# Side-chain changes in a minibinder against a Dietzia LppP/LprE family lipoprotein

The target is an LppP/LprE family lipoprotein from Dietzia sp. oral taxon 368.

Target sequence: MRAGPPQRRANPIVHCMIADAVATLAPFPSLPEVKWSTDPIEDNVSSDSELSAALVTLEGATISSPIHVLLFHRGKFLGTATDQAIPGVQLLDNASTSTEVAIAFKELGTPHAGQPTWTGTATFRWLDSRVYRSGELPYGITSSFPRRGDGK

Starting binder sequence: MSAEKRKRMLLLRFVHKLLFSVNIGADFEYELDRILRKNPDLTAEDLLRAAREYAKTPEGKEASKILDEVIEKLEEFIRRQ

Predicted starting complex, target first:
Amino acid sequence: MRAGPPQRRANPIVHCMIADAVATLAPFPSLPEVKWSTDPIEDNVSSDSELSAALVTLEGATISSPIHVLLFHRGKFLGTATDQAIPGVQLLDNASTSTEVAIAFKELGTPHAGQPTWTGTATFRWLDSRVYRSGELPYGITSSFPRRGDGK
Amino acid sequence: MSAEKRKRMLLLRFVHKLLFSVNIGADFEYELDRILRKNPDLTAEDLLRAAREYAKTPEGKEASKILDEVIEKLEEFIRRQ
């Protein structure tokens, strides 16, 4: 088996960008006393990218803890990819480019249910000075980033 | 960051990647979540022990090829700490 990619060395500038963005997040509604961690689960944040992301969760998280996807344009925080923080989120680094962030979603399974869990992907793309999304979001999950052709 | 907090963060990152790389099933996902919630000082060795115990259950035996991969990845993760 091929060894995994080397751990990215912490970049102090990138860490500050992420920490500043985290500081703007509202408390998670059902756990308002728990802080968002400034140490992302994963990220590809770069000042050289038109679009890049950091995935952040609560301090003391488990796999069912909520995740926000923080989106950045050339290091400037744009907002969260979805309005709600949710569990089961992965950055698809191999499907992401300097202009696109691809995110996988997985509904965490229910024991003994017998039905397959939902999975899906969404892509966020920097185009013409804005972020547009495509693909699917989990049921009931909304985003402030429009699809092309949304709204007039 | 303390050595314990760093070890926990690395374990969480590993587990998150695991959830999407192999389909380990809802029963083991719930067990992982329960263990992580109840044990703030959980180590990767503790998780490896839990995976090996799960492998002995009917659900784990049914998913034996996937679970062998999970165990191998955990063993490698532990060696590289």

All structures and binding effects described here are computational predictions rather than measurements.

## 1. Variant p.Arg13Tyr

Computationally, the binder carrying p.Arg13Tyr binds much less favorably than the starting design. Arg13, in the binder's first helix, hydrogen-bonds to the backbone of target Pro40 and lies against Ile41. With tyrosine, no reliable binding arrangement emerges. A rigid ring probably cannot follow the path of arginine's flexible chain.

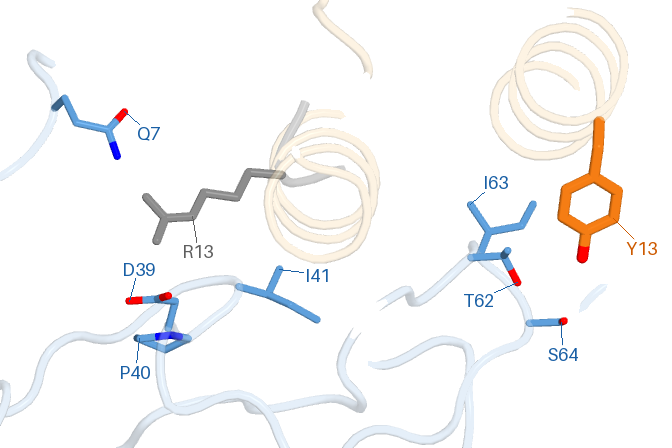
The p.Arg13Tyr variant overlaid on the earlier pose near target Pro40 and Ile41, with the old side chain gray, the new one orange and target residues blue. Only one of the repeated predictions is pictured each time, with dashes for its possible hydrogen bonds; the text goes by what most predictions agree on, which may be fewer bonds.

## 2. Variant p.Met9Phe, p.Leu19Met, p.Leu36Ala

The p.Met9Phe, p.Leu19Met, p.Leu36Ala mutant should bind far less avidly than the starting design. Beforehand, binder Met9 grazes target Ser37 and Asp39, Leu19 rests on Ile63 and makes a backbone hydrogen bond to Lys106, and Leu36, in the second helix, covers Thr62. The mutant's placement is uncertain, and the loss cannot be assigned to any one mutation.

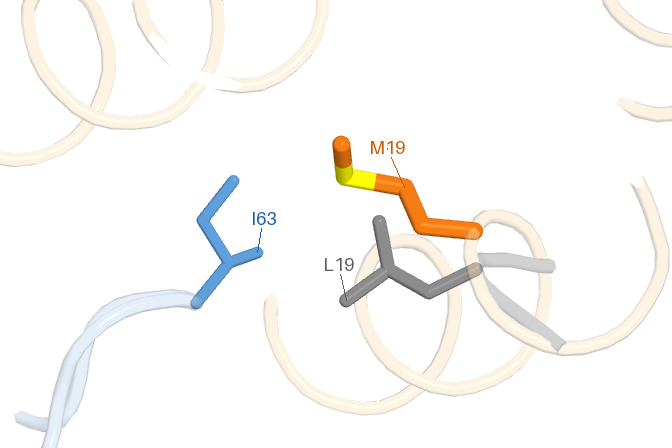
The p.Leu19Met mutation beside target Ile63.

## 3. Variant p.His16Asn

The p.His16Asn variant's predicted grip on the target is tighter than before. His16, in the first helix, leans on target Ile41, whereas asparagine hydrogen-bonds to the backbone of Val89, a strand residue. Binder Met9 also settles onto Ile41, although Arg13 loses its bond to Pro40. The small amide seems better suited than a ring to reaching this backbone. The mutation is carried forward.

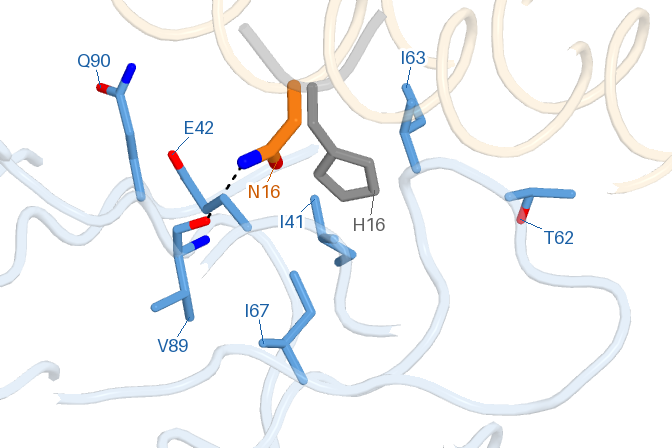
The p.His16Asn mutation among target residues including Ile41, Val89 and Gln90.

## 4. Variant p.Leu10Ile, p.Arg13Lys, p.Leu32Phe

Combining p.Leu10Ile, p.Arg13Lys and p.Leu32Phe produces much looser predicted binding than the best design so far. Binder Leu10 only brushes target Arg8, but Arg13 lies along Ile41 and Glu42, and Leu32, in the second helix, meets Ile63. The new complex cannot be modelled dependably. Lysine keeps the charge and phenylalanine the hydrophobicity, so shape may matter, though the effects are inseparable.

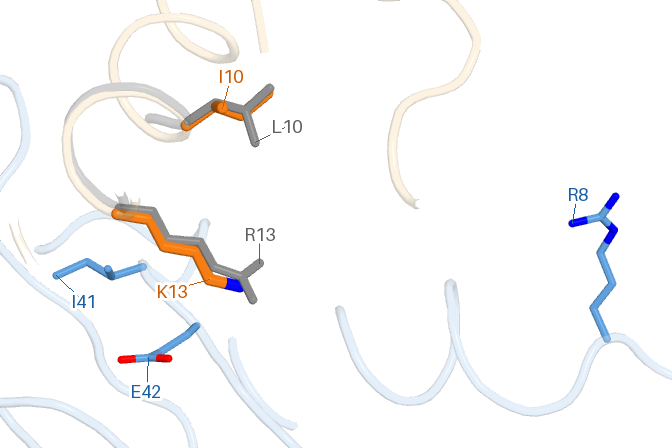
The p.Arg13Lys and p.Leu10Ile mutations near target Arg8, Ile41 and Glu42.

## 5. Variant p.Asp33Gln

Computationally, p.Asp33Gln compares very unfavorably with the best design so far. From the second helix, Asp33 hydrogen-bonds to target Thr62 and Ser64 and to the backbone of Ile63 and Ser64. Glutamine leaves the binder without a well-defined position. A short carboxylate accepts hydrogen bonds from a loop's hydroxyls and backbone amides well, and a longer, neutral side chain probably cannot reproduce that geometry.

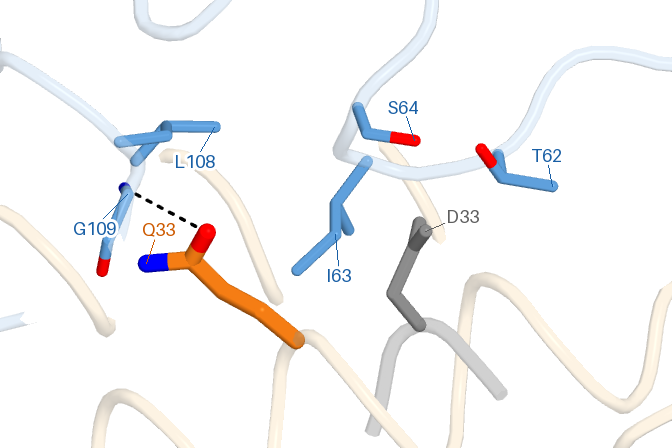
The p.Asp33Gln mutation beside target Thr62, Ile63 and Ser64.

## 6. Variant p.Leu32Ala

The p.Leu32Ala mutant should bind much less avidly than the best design so far. Leu32 joins binder Val15 and Leu19 around target Ile63, and with alanine no convincing complex is found. A methyl group is presumably too small to complete the hydrophobic cradle for this loop residue.

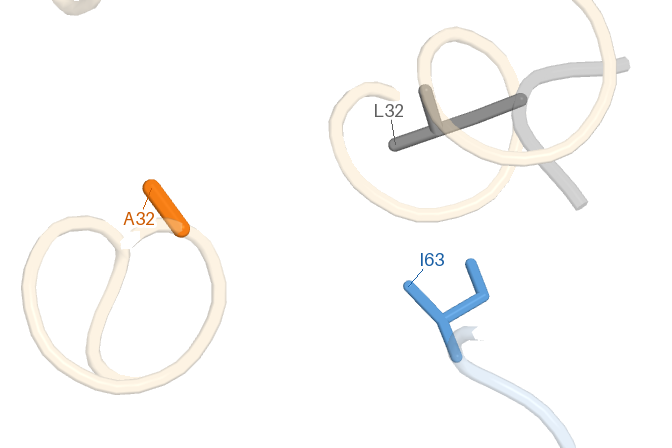
The p.Leu32Ala variant overlaid on the earlier pose at target Ile63.

## 7. Variant p.Lys17Arg

With p.Lys17Arg, the modelled grip tightens. Lys17, in the first helix, forms a salt bridge with target Glu42; arginine keeps it and also reaches Asp93. The longer side chain and broad guanidinium group plausibly serve this acidic patch better. Arg17 joins Asn16 in the best design so far.

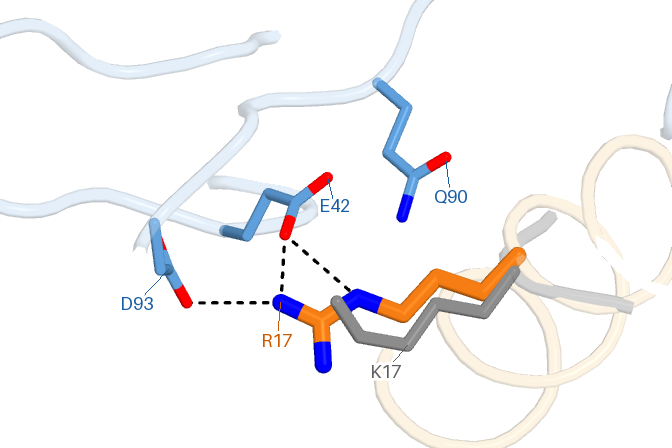
The p.Lys17Arg mutation with target Glu42, Gln90 and Asp93.

## 8. Variant p.Met9Glu, p.Leu12Gly, p.Asp33Glu

Together, p.Met9Glu, p.Leu12Gly and p.Asp33Glu produce far looser computed binding than the best design so far. Binder Met9 had covered target Asp39 through Ile41, Leu12 had rested on Ala61 and Thr62, and Asp33 had held the Thr62–Ser64 loop. No trustworthy arrangement remains. Any of the changes could contribute: an acid near Asp39, a helix-weakening glycine, or a lengthened carboxylate.

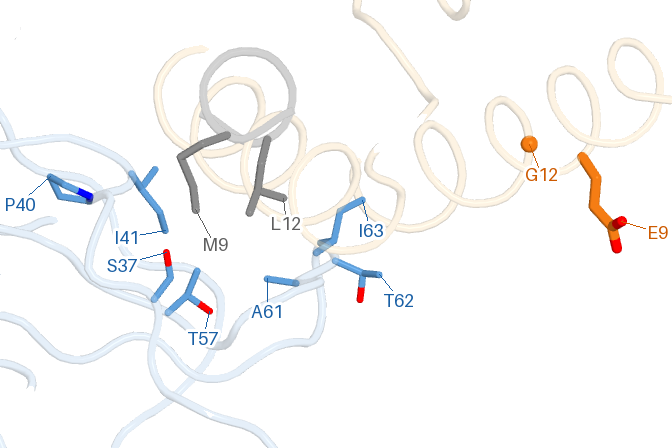
The p.Met9Glu and p.Leu12Gly mutations overlaid on the earlier pose near target Pro40, Ile41, Ala61 and Thr62.

## 9. Variant p.Leu36Met

Computationally, the binder carrying p.Leu36Met binds comparably to the best design so far. Both side chains sit against target Thr62, suggesting that this contact needs only a medium-sized nonpolar group. Leu36 is retained.

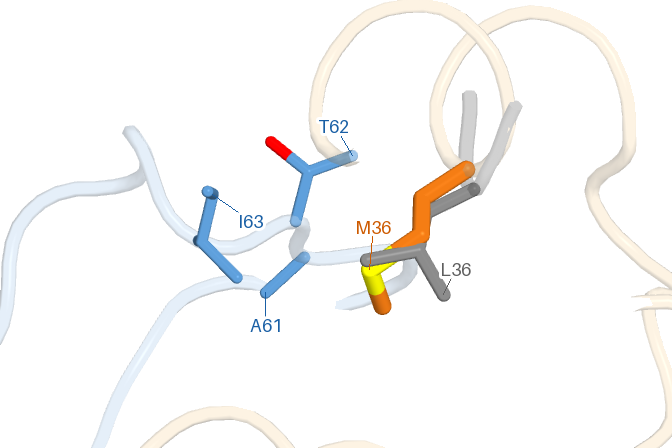
The p.Leu36Met mutation beside target Ala61, Thr62 and Ile63.

## 10. Variant p.Arg17Lys, p.Ser21Ala, p.Leu32Val

The p.Arg17Lys, p.Ser21Ala, p.Leu32Val mutant should bind far less avidly than the best design so far. Binder Arg17 had bridged target Glu42 and Asp93, Ser21 had no lasting contact, and Leu32 had touched Ile63. The mutant's position is unresolved. Since earlier designs accommodate Lys17, shortening residue 32 is a reasonable suspect, as in variant 6, but it is not isolated here.

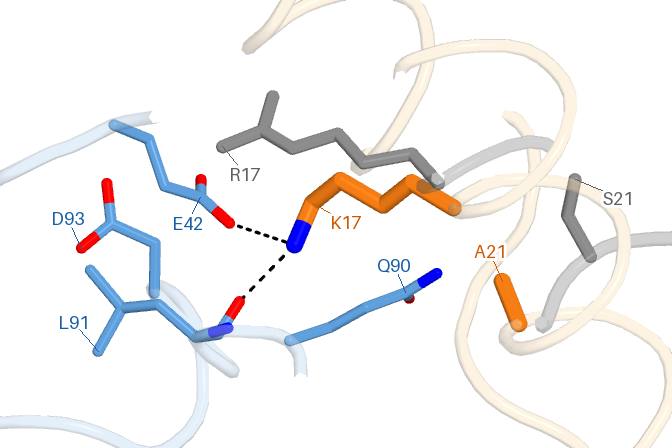
The p.Arg17Lys and p.Ser21Ala mutations near target Glu42, Gln90 and Asp93.

## 11. Variant p.Tyr30Gln

The p.Tyr30Gln variant's expected grip is about as tight as before. Tyr30, in the second helix, lies on target Pro111, while glutamine finds no steady partner. Binder Glu29 loses its salt bridge to Lys106, and Met9 leaves Asp39. In possible compensation, binder Asn23 gains hydrogen bonds to the backbone of Gly114 and Gln115, and Ala26 to that of Thr110. Tyr30 stays.

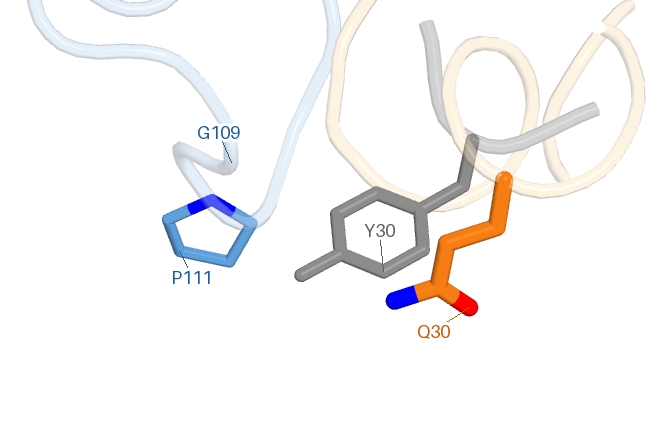
The p.Tyr30Gln mutation near target Gly109 and Pro111.

## 12. Variant p.Arg17Tyr

Introducing p.Arg17Tyr produces much looser predicted binding than the best design so far. Uncharged tyrosine cannot replace arginine's salt bridges to target Glu42 and Asp93, and the model settles on no credible complex. Alongside the results for lysine and arginine, this points to a preference for a long, positive side chain.

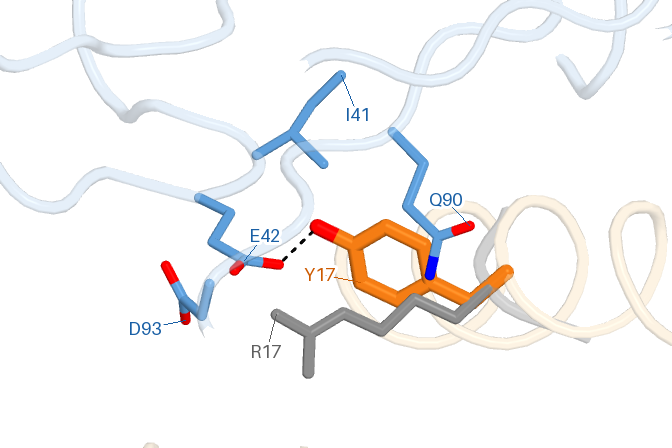
The p.Arg17Tyr mutation near target Glu42, Gln90 and Asp93.

## 13. Variant p.Phe20Leu

Computationally, the binder carrying p.Phe20Leu binds far less favorably than the best design so far. Phe20, in the first helix, spreads across target Gly88 to Gln90 and Ala104 to Lys106, a surface formed mostly by strands. Leucine reaches only Gln90 and Lys106. Binder Leu12 gains contact with Ile41, but Asn16 loses its bond to Val89 and Met9 leaves Asp39. The broad ring apparently both fills this site and steadies the helix.

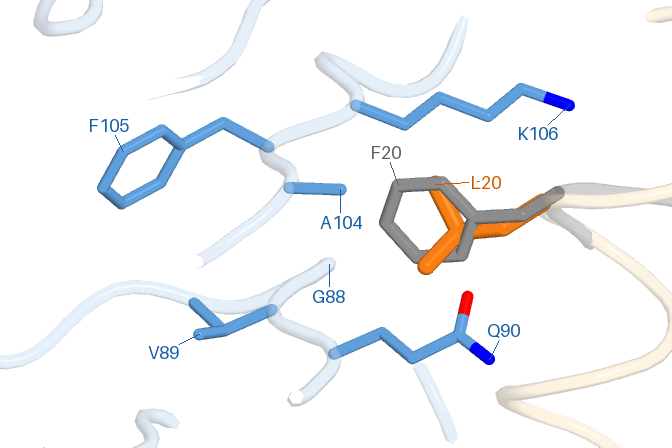
The p.Phe20Leu mutation against target Gly88 to Gln90 and Ala104 to Lys106.

## 14. Variant p.Arg13Tyr with Asn16 and Arg17

The p.Arg13Tyr mutant should bind much less avidly than the best design so far. Arg13 now rests on target Ile41 and hydrogen-bonds to its backbone. Tyrosine again leaves the placement uncertain, so the preference for arginine appears to survive changes to its neighbors.

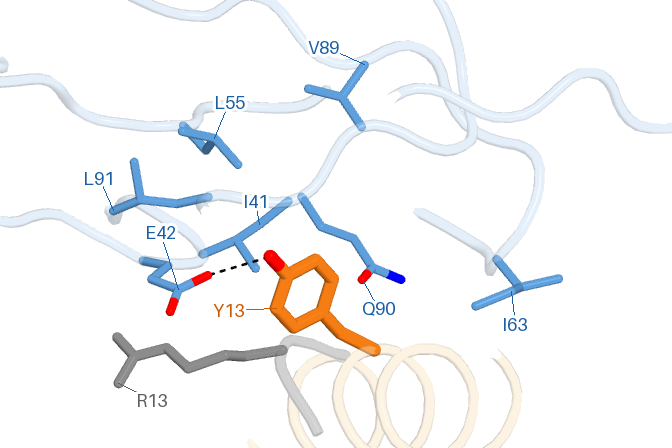
The p.Arg13Tyr mutation near target Ile41, Glu42 and Gln90.

## 15. Variant p.Arg6His, p.Leu19Met, p.Asn23Asp

The p.Arg6His, p.Leu19Met, p.Asn23Asp variant's predicted grip is tighter than before. At binder position 6, a hydrogen bond replaces the salt bridge to target Asp39. Met19 preserves the Ile63 contact and the backbone bond to Lys106 while extending to Leu108. Residue 23, in the loop between helices, has no steady contact in either form.

The added hydrophobic contact may help, but no mutation can be credited alone, and Met19 also occurs in the much poorer variant 2. All three mutations are carried forward.

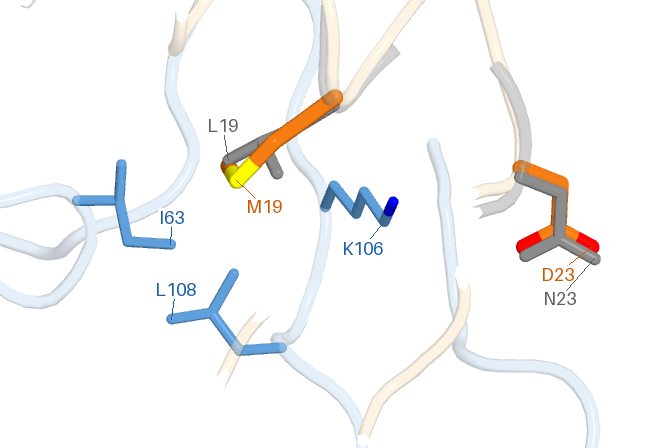
The p.Leu19Met and p.Asn23Asp mutations with target Ile63, Lys106 and Leu108.

## 16. Variant p.Leu12Gly, p.Arg17His, p.Met19Tyr

Combining p.Leu12Gly, p.Arg17His and p.Met19Tyr produces far looser computed binding than the best design so far. In that design, binder Leu12 covers target Ala61 to Ile63, Arg17 pairs with Glu42 alone, and Met19 spans Ile63 and Leu108. The variant cannot be docked with confidence. Lost packing, diminished charge and added bulk are all possible causes.

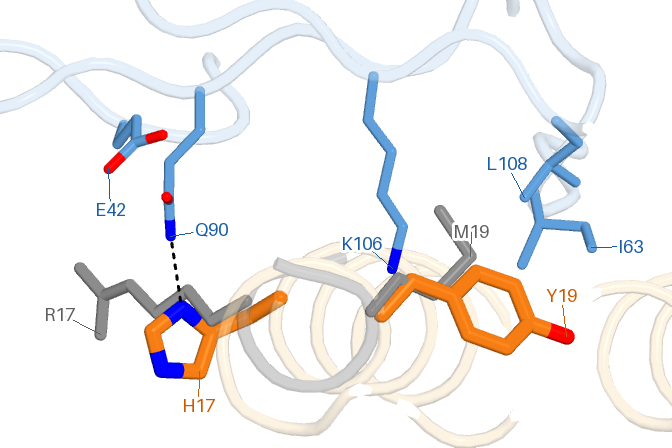
The p.Met19Tyr and p.Arg17His mutations near target Glu42, Ile63 and Leu108.

## 17. Variant p.Arg17His, p.Leu32Tyr, p.Arg37Leu

Computationally, the binder carrying p.Arg17His, p.Leu32Tyr and p.Arg37Leu binds much less favorably than the best design so far. It sits differently on the target. His17 leans on and hydrogen-bonds to target Gln90 instead of pairing with Glu42. Tyr32 loses the Ile63 contact, and Leu37 lacks even arginine's glancing touch on Thr62 and Ser64. These losses could be either causes or consequences of the shift.

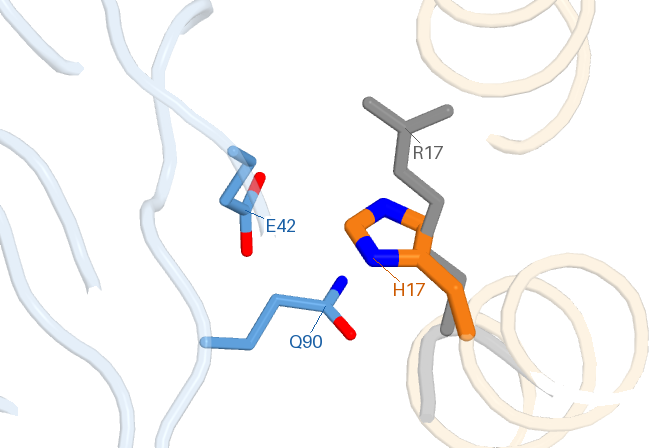
The p.Arg17His mutation with target Glu42 and Gln90.

## 18. Variant p.Met9Gln

The p.Met9Gln mutant should bind less avidly than the best design so far. Met9 reaches target Asp39, Pro40, Ile41 and Thr57. Glutamine touches only Asp39, hydrogen-bonding to its backbone, and binder Leu12 slips off Ile63. The new polar bond seemingly does not repay the lost nonpolar packing, and Met9 is kept.

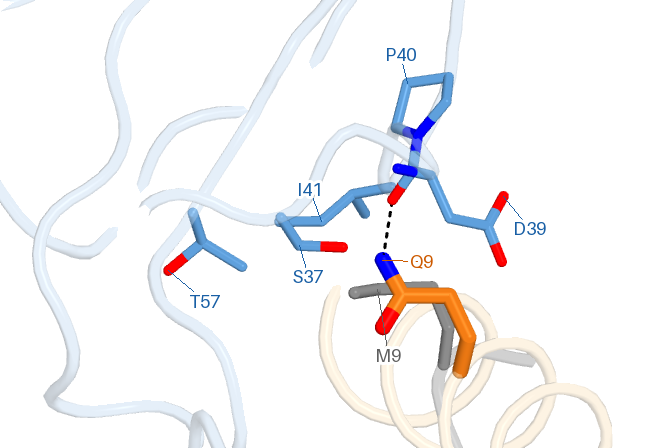
The p.Met9Gln mutation near target Asp39, Pro40, Ile41 and Thr57.

## What the target favors

The best design overall is variant 15, which carries p.Arg6His, p.His16Asn, p.Lys17Arg, p.Leu19Met and p.Asn23Asp. Its interface is confidently modelled, and it is predicted to bind far better than the starting design.

Final binder sequence: MSAEKHKRMLLLRFVNRLMFSVDIGADFEYELDRILRKNPDLTAEDLLRAAREYAKTPEGKEASKILDEVIEKLEEFIRRQ

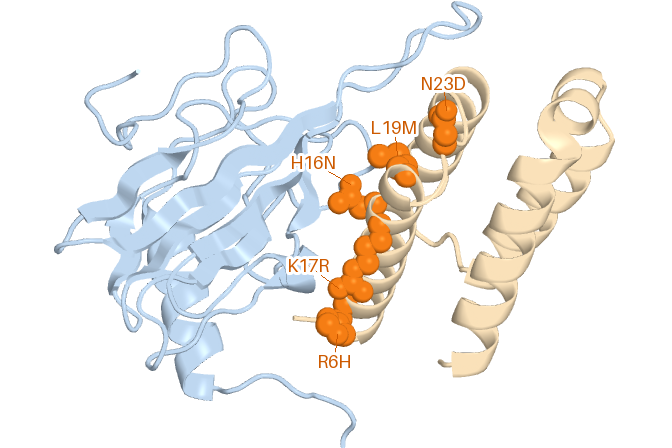
The final complex, with the target pale blue, the binder pale orange and side chains that differ from the start as orange spheres.

The predictions favor a binder that surrounds target Ile63 with aliphatic side chains, here Leu12, Val15, Met19 and Leu32, while the short carboxylate of Asp33 holds the same loop. Along the target's strands, they favor a broad aromatic ring at binder position 20, a small amide at 16 for the Val89 backbone, and arginine at both 13, against Ile41, and 17, facing Glu42. Position 9 prefers nonpolar methionine over glutamine. Positions 30 and 36 are more forgiving, accepting glutamine and methionine respectively.

The clearest changes to avoid, by these predictions, are shrinking Phe20 or Leu32, replacing Asp33 with a longer neutral residue, and putting tyrosine at 13 or 17. Glycine at 12 and aromatic rings at 32 also look unfavorable, although they appear only alongside other mutations.